# Side-chain swaps in a minibinder against a cobalamin-binding protein

A proline, set in a helix near a tyrosine and a glutamate, marks this site on a bacterial cobalamin-binding protein. The binder is a 94-residue minibinder. Every structure and binding effect described here is predicted by computation, not measured.

Target sequence: MEIMANIATAVINGKAAEVERLINEALTARISPNTIINDGLIAGMQVIAERFKKNDIYVPEVLIAARAMTTGLNIVKPMISNIDTKPVGKVVIGTVKGDLHDIGKKLVVMMLQGAGFEFEVVDLGIDVAPEKFTAAVVEHQPDLLGMSALLTTTMPAMAETIRLLEESGLRDKVKVIVGGAPVTDVYAKQIGADGYAPDAGSAVDVAKSLVE

Starting binder: SKAIYEKYEEEKDKLIKFLEKELHKNDPRLKHFDYEFFDNLLDQLNEESLYLFQEWVVLTLRGKGVSEDKVKEFKRLLKRFIYWKRKVEAYRAQ

Predicted structure:
């Protein structure tokens, strides 16, 4: 539908005011909030996720697109009633001990939350000790635990956290996803993670596959 | 008032000119981050996203070998911009 494509384009271009205008036009035309969300807002953000995955765009472009999408979600979210809006899963995510990088992890959070409210996300922040991850698993009982490391020297903290989950009897209670620039699929398998996401766009797909 | 919006635009302009000068230097991959792009970005991002933007800019400038004095100047310009952005948002809420 032409207006849905225009909404998606406005998201892609980070034009929050245009997203708002087009959503109001779509609502006046009696297009459902679910159609606006799925075929306009999420469709636009999926293009951004693919472009970021391919290194065609940088962090600033993702940020303005995510902001435009969120503006639209805030308009249509209150109009959704009696829908299966219950999250498909709950994610605890953090950047591992000794690592202060936040950009990639925050992009994952934005994409998980913006994917039609499919995930409830508990963001532990940066420099998260193995004990803090395990305490969060006990407290929040998440479906997924996400760990990010952007330094080769902090990557071993992911393995330490997995080992502590095993020692605490929690390993089979949660699926573990790992990511970050130095992290590889081979390393993820070596440390016993359940999934590996090379980028924020892939993280949503991996998360969905692990809760299915 | 008009004065609040004028200060907002003034601080935004200073920040954009800094970004154009320092980010574009010897880096053709970043040329599409022009005045219009930053104008839109600074208007649209909330404070949380502006701090993520700050982190990316700092990493990018350091990766280019830009001096720490320039990094400090960027942070100061962004802090001043955020101050006036808060003022504009507070005024609109009245």
């Amino acid at each position: 539908m032409e207006i849905m494509a225009n909404i998606a384009t406005a998201v892609i271009n980070g034009k929050a005011a245009e997203v708002e205008r087009l959503i109001n036009e779509a609502l006046t035309a009696r297009i459902s909030p679910n159609t606006i969300i799925n075929d306009g807002l999420i469709a636009g953000m999926q293009v951004i996720a693919e472009r970021f995955k391919k290194n065609d765009i940088y962090v600033p472009e993702v940020l303005i697109a995510a902001r435009a999408m969120t503006t639209g979600l805030n308009i249509v979210k209150p109009m959704i009633s009696n829908i299966d809006t219950k999250p498909v899963g709950k994610v605890v995510i953090g950047t591992v001990k000794g690592d202060l990088h936040d950009i990639g992890k925050k992009l994952v959070v934005m994409m998980l939350q913006g994917a039609g409210f499919e995930f409830e996300v508990v963001d532990l922040g940066i420099d998260v000790a193995p004990e803090k991850f395990t305490a969060a698993v006990v407290e929040h009982q998440p479906d997924l635990l996400g760990m990010s490391a952007l330094l080769t020297t902090t990557m071993p903290a992911m393995a330490e956290t997995i080992r502590l989950l095993e020692e605490s009897g929690l390993r089979d209670k949660v699926k573990v996803i790992v990511g970050g620039a130095p992290v590889t699929d081979v390393y993820a398998k070596q440390i016993g993670a359940d999934g590996y996401a090379p980028d924020a766009g892939s993280a949503v797909d991996v998360a969905k596959s692990l809760v299915e | 008032s008009k004065a609040i919006y004028e200060k907002y635009e003034e601080e935004k302009d200073k920040l954009i000119k800094f970004l154009e000068k320092e980010l574009h230097k010897n880096d053709p991959r970043l040329k599409h981050f022009d005045y219009e792009f930053f104008d839109n970005l600074l208007d649209q991002l909330n404070e949380e996203s502006l701090y993520l933007f700050q982190e990316w800019v700092v990493l990018t400038l350091r990766g280019k070998g830009v001096s720490e004095d320039k990094v400090k100047e960027f942070k100061r310009l962004l802090k001043r911009f955020i101050y006036w952005k808060r003022k504009v948002e507070a005024y609109r809420a009245q």

Target residues are always labelled as such; the others belong to the binder. At the start, F33, F37, L41, F53 and W56 gather around target P60, while E48 pairs with target K106 and E55 reaches the backbone of target D102. Each round makes swaps in the parent, the best design so far.

## Round 1: N40Y and L45R

Problem: Are N40Y and L45R bad news for binding?

Solution: Yes, predicted binding is far worse. In the parent, N40 in helix 2 hydrogen-bonds to the backbone of target G14, and loop residue L45 rests on target L63. The variant has no reliable pose, so its contacts are unknown, though a charge may suit that nonpolar spot poorly. The parent stays.

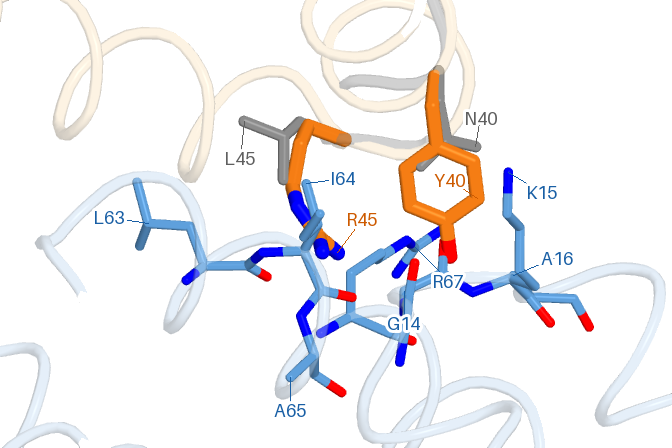
L45R and N40Y laid onto the parent's pose near target G14 and L63, with old side chains gray, new ones orange and target residues blue. Each close-up shows one of several predicted models, with close polar atoms joined by dashes; the description keeps to bonds found in a majority of the models.

## Round 2: L41Y and E55Y

Problem: What do L41Y and E55Y do to affinity?

Solution: They sharply lower predicted affinity and are dropped. L41 in helix 2 lies against target P60, and E55 in helix 3 bonds to the backbone of target D102. Tyrosines may be too bulky here, but the variant cannot be placed with confidence.

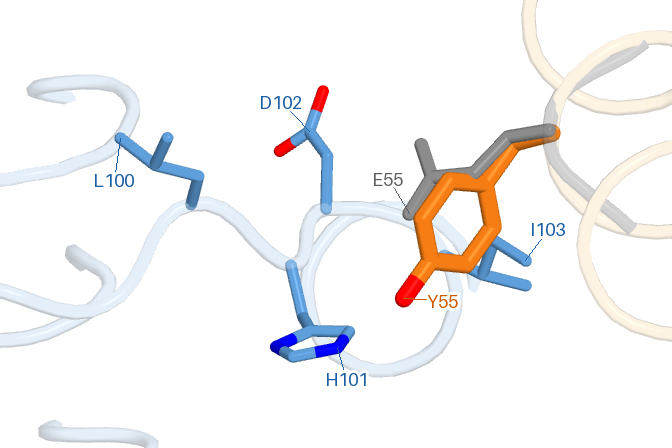
E55Y laid onto the parent's pose beside target H101, D102 and I103.

## Round 3: Q44K and E55Y

Problem: Would the binder bind better or worse after Q44K and E55Y?

Solution: Worse, the model says, so the parent stays. In helix 2, Q44's backbone hydrogen bond to target R67 gives way to a lysine lying against that like charge. Y55 touches target H101 and I103 but loses the backbone bond, and H32, N40 and N46 also lose contacts. Either swap could be responsible.

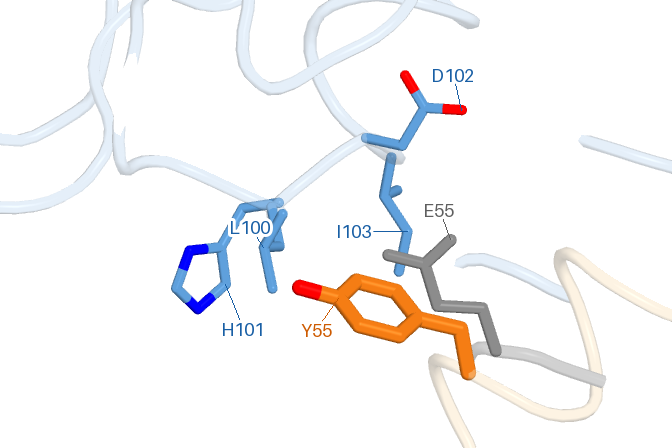
E55Y beside target H101, D102 and I103.

## Round 4: F37P and E55Q

Problem: Would you expect F37P and E55Q to help the binder engage the target?

Solution: No, they are predicted to hinder it severely and are dropped. No dependable pose emerges. F37 covers target P60 and E61 in the parent; proline removes that ring and may distort helix 2. The effect of the gentler E55Q cannot be separated out.

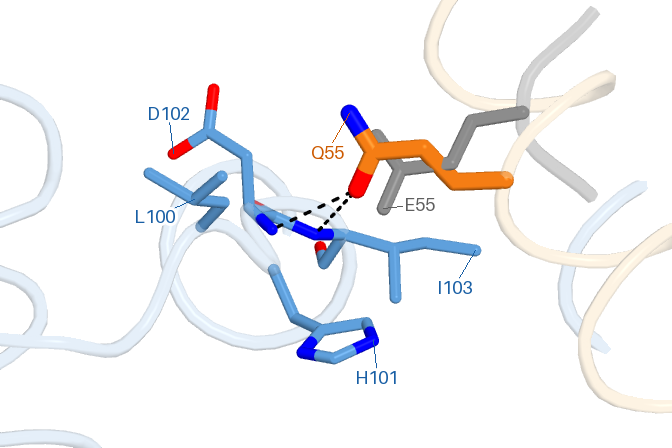
E55Q near target D102 and I103.

## Round 5: H32K and L45W

Problem: Do H32K and L45W leave binding intact?

Solution: No, modelled binding is badly impaired, and the parent stays. Loop residue H32 touches target Y58 and hydrogen-bonds to target E61, while L45 meets target L63. Lysine lacks histidine's ring and tryptophan may crowd its neighbors, but the pose is too uncertain to tell.

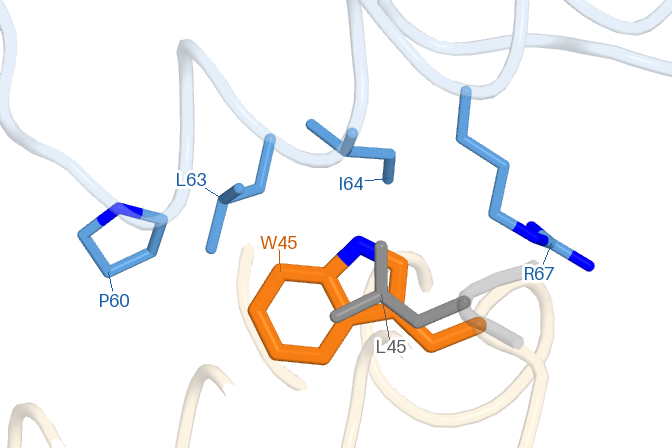
L45W near target L63, I64 and R67.

## Round 6: F38W and Q44T

Problem: Are F38W and Q44T bad news for binding?

Solution: No, they are good news: predicted binding improves, and this becomes the parent. In helix 2, F38 has no steady target contact, whereas the larger W38 reaches target P60. T44 loses the backbone bond to target R67 and only grazes the surface. Added packing on the proline plausibly helps, though neither swap is tested alone.

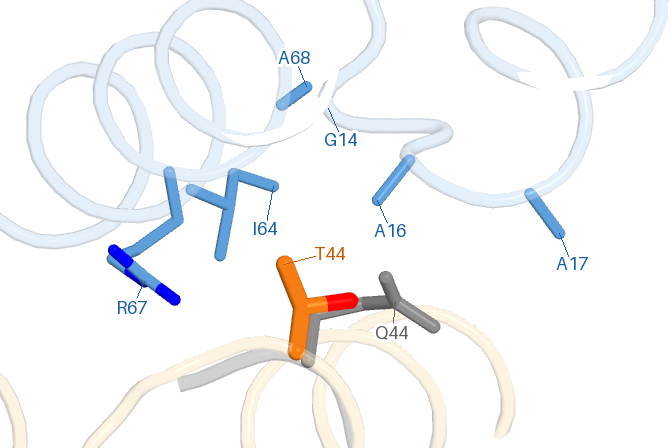
Q44T near target G14, A16, I64 and R67.

## Round 7: N46E and E55L

Problem: What do N46E and E55L do to affinity?

Solution: They greatly lower computed affinity and are dropped. Loop position 46 goes from touching target R67 to forming a salt bridge with it. L55 still meets target I103 but loses the hydrogen bonds to the backbone of target D102 and I103. That loss may outweigh the new bridge.

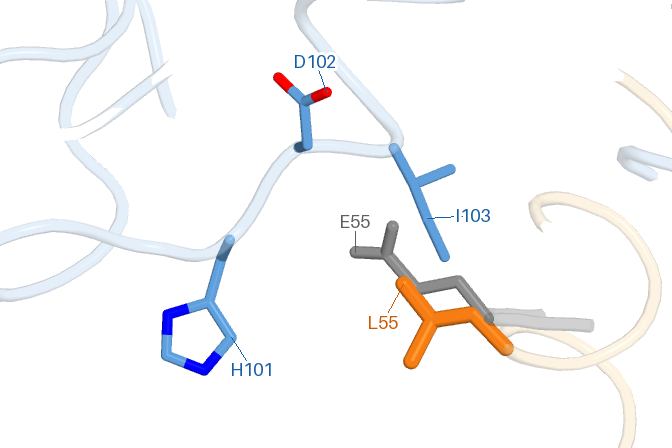
E55L beside target H101, D102 and I103.

## Round 8: F33L and N46D

Problem: Is binding better or worse after F33L and N46D?

Solution: Better, by prediction, and both swaps carry forward. D46 keeps its contact with target R67 and adds a salt bridge. Loop residue L33 retains target E61 but gives up target Y58 and P60. Elsewhere, L52 gains target I103 and W56 leaves target Y58. The charge pair is a likely contributor, though it is not isolated.

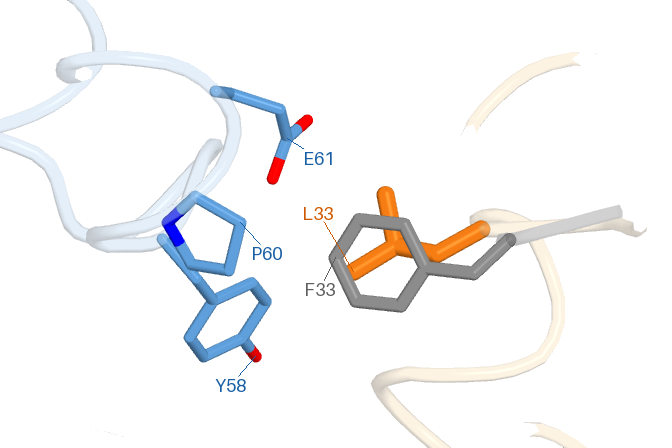
F33L near target Y58, P60 and E61.

## Round 9: R29Y and W56A

Problem: Should R29Y and W56A help the binder engage?

Solution: No, they are expected to hinder it greatly, so the parent stays. Loop residue R29 leans on target Y58, and W56 in helix 3 covers target V59 and P60. The variant finds no convincing pose, perhaps because alanine leaves a hole where the large ring sits.

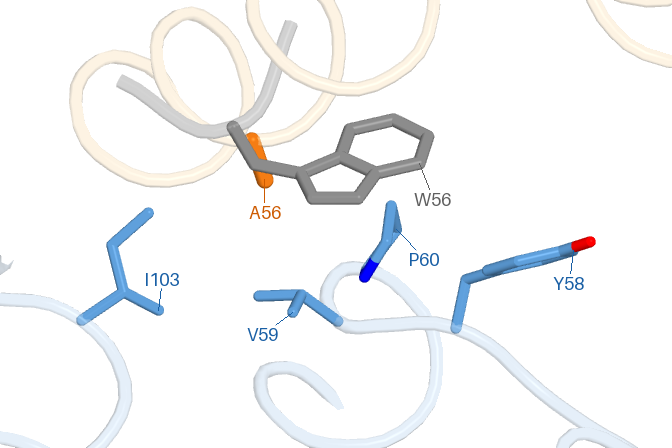
W56A near target Y58, V59 and P60.

## Round 10: L33W and L41Y

Problem: Does binding stay intact with L33W and L41Y?

Solution: No, predicted binding suffers heavily, and both are dropped. W33 adds contact with target Y58 and P60. Y41 keeps leucine's contacts with target P60 and I64 and hydrogen-bonds to the proline's backbone. However, F37 loses target P60 and E61, and H32 loses target Y58, suggesting that the larger rings displace useful neighbors.

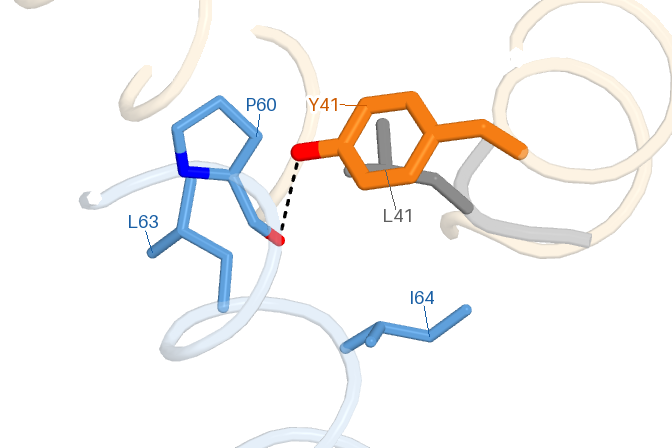
L41Y beside target P60, L63 and I64.

## Round 11: E48R and L52R

Problem: Are E48R and L52R bad news for binding?

Solution: Yes, very bad news in the model, and the parent stays. In helix 3, R48 forfeits the salt bridge to target K106. L52 nestles among target L63, D102, I103 and K106, whereas R52 meets only target M110. E55 also loses its bond to target D102. Repulsion from the target's lysine may contribute.

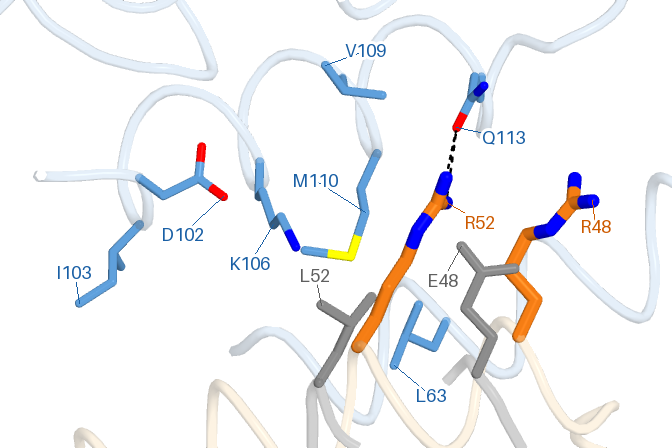
L52R and E48R near target L63, K106 and M110.

## Round 12: N40D and F53G

Problem: What happens to affinity with N40D and F53G?

Solution: Predicted affinity falls, so neither is kept. D40 trades the bond to target G14 for a salt bridge with target K15 and contact with target I64. In helix 3, G53 loses target P60 and merely brushes target L63. The missing ring and glycine's flexibility may cost more than the bridge returns.

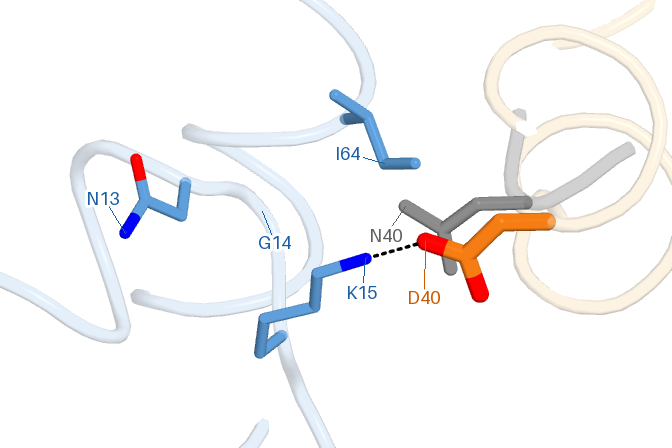
N40D near target G14, K15 and I64.

## Round 13: L30K and L52Y

Problem: Would the binder bind better or worse after L30K and L52Y?

Solution: Far worse, as computed, and the parent stays. Loop position 30 touches target Y58 either way. Y52 keeps target L63 and K106 but exchanges target D102 and I103 for target M110, while H32 and E55 lose packing. Tyrosine may fit this recess poorly, although K30 could share the blame.

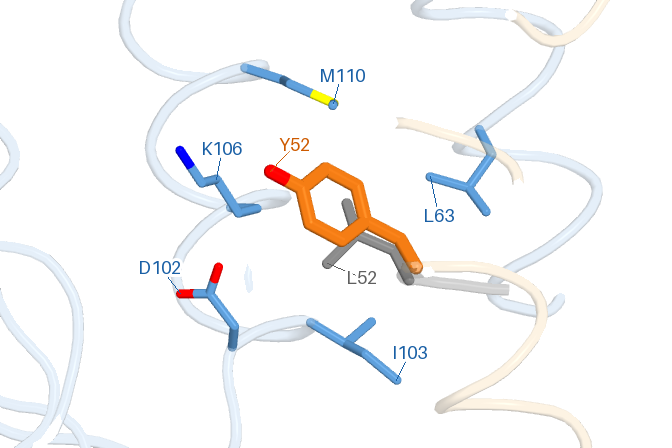
L52Y among target L63, I103, K106 and M110.

## Round 14: E36P and E55L

Problem: Would you expect E36P and E55L to help engagement?

Solution: No, modelled engagement is much poorer, and both are dropped. P36 loses a faint contact with target K15 and may disturb helix 2. L55 keeps only its packing on target I103. As in round 7, the lost backbone bonds are a reasonable suspect.

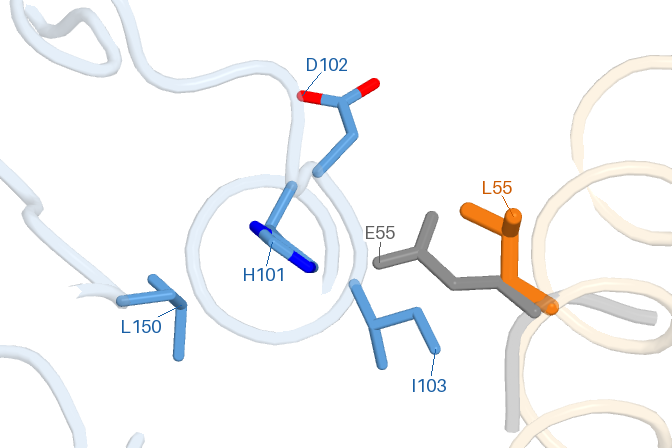
E55L near target H101, D102 and I103.

## Round 15: D46Y and F53V

Problem: Do D46Y and F53V leave binding intact?

Solution: No, they impair predicted binding, and the parent stays. Y46 still touches target R67, but a hydrogen bond replaces the salt bridge. V53, like glycine earlier, falls short of target P60, and L52 and E55 lose contacts too. Both the lost charge and the smaller side chain could matter.

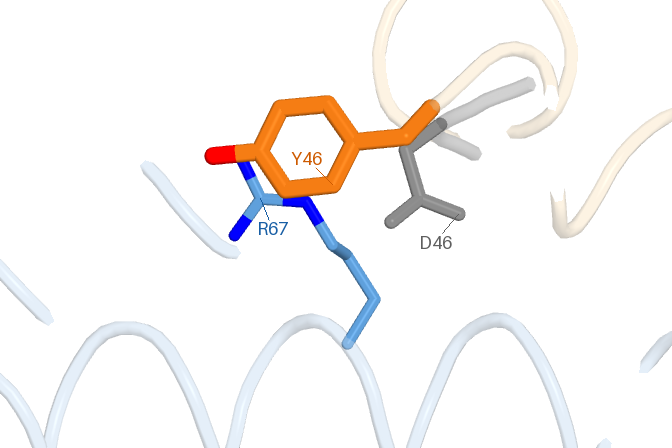
D46Y beside target R67.

## Round 16: S49D and E89L

Problem: Are S49D and E89L bad news for binding?

Solution: No, predicted binding improves, and both are kept. S49 in helix 3 only skims target L63, whereas D49 forms a salt bridge with target R67. Position 89 in helix 4 has no steady target contact before or after, so contacts cannot explain any part it plays. The new bridge is the likelier cause.

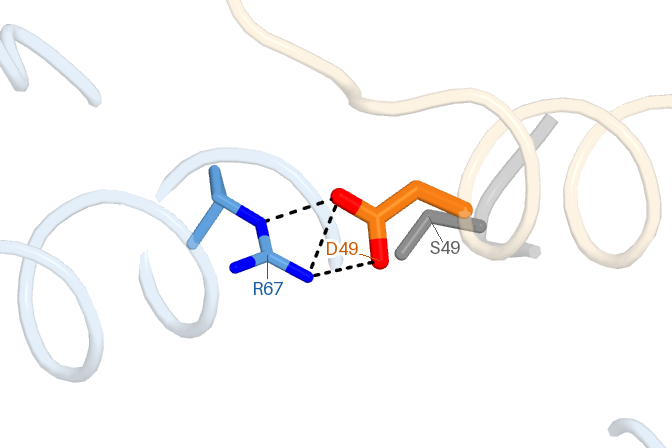
S49D beside target R67.

## The combined swaps: F33L, F38W, Q44T, N46D, S49D and E89L

The round 16 design is the best overall. It is predicted to bind far better than the start, with a confidently modelled interface.

Final binder: SKAIYEKYEEEKDKLIKFLEKELHKNDPRLKHLDYEFWDNLLDTLDEEDLYLFQEWVVLTLRGKGVSEDKVKEFKRLLKRFIYWKRKVLAYRAQ

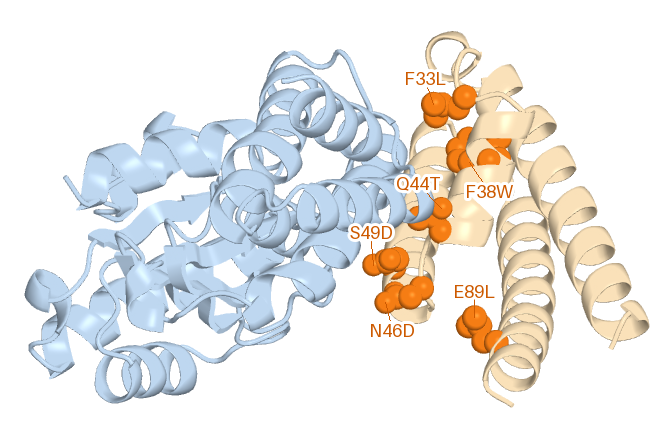
The final complex, with the target pale blue, the binder pale orange and side chains that differ from the start as orange spheres.

## What this target wants

The predictions favor a nonpolar collar around target P60, made of aromatic F37, W38, F53 and W56 together with L41. Leucines at 45 and 52 extend it over target L63, and H32 links target Y58 and E61.

Around that core, they favor acidic side chains: D46 and D49 for target R67, E48 for target K106, and E55 for the backbone of target D102 and I103.

They disfavor positive charges near target R67 or K106, smaller residues at 53 or 56, bulky rings at 41, 45 or 52, prolines in helix 2, and replacement of E55. Because the swaps come in pairs, each of these preferences remains an inference.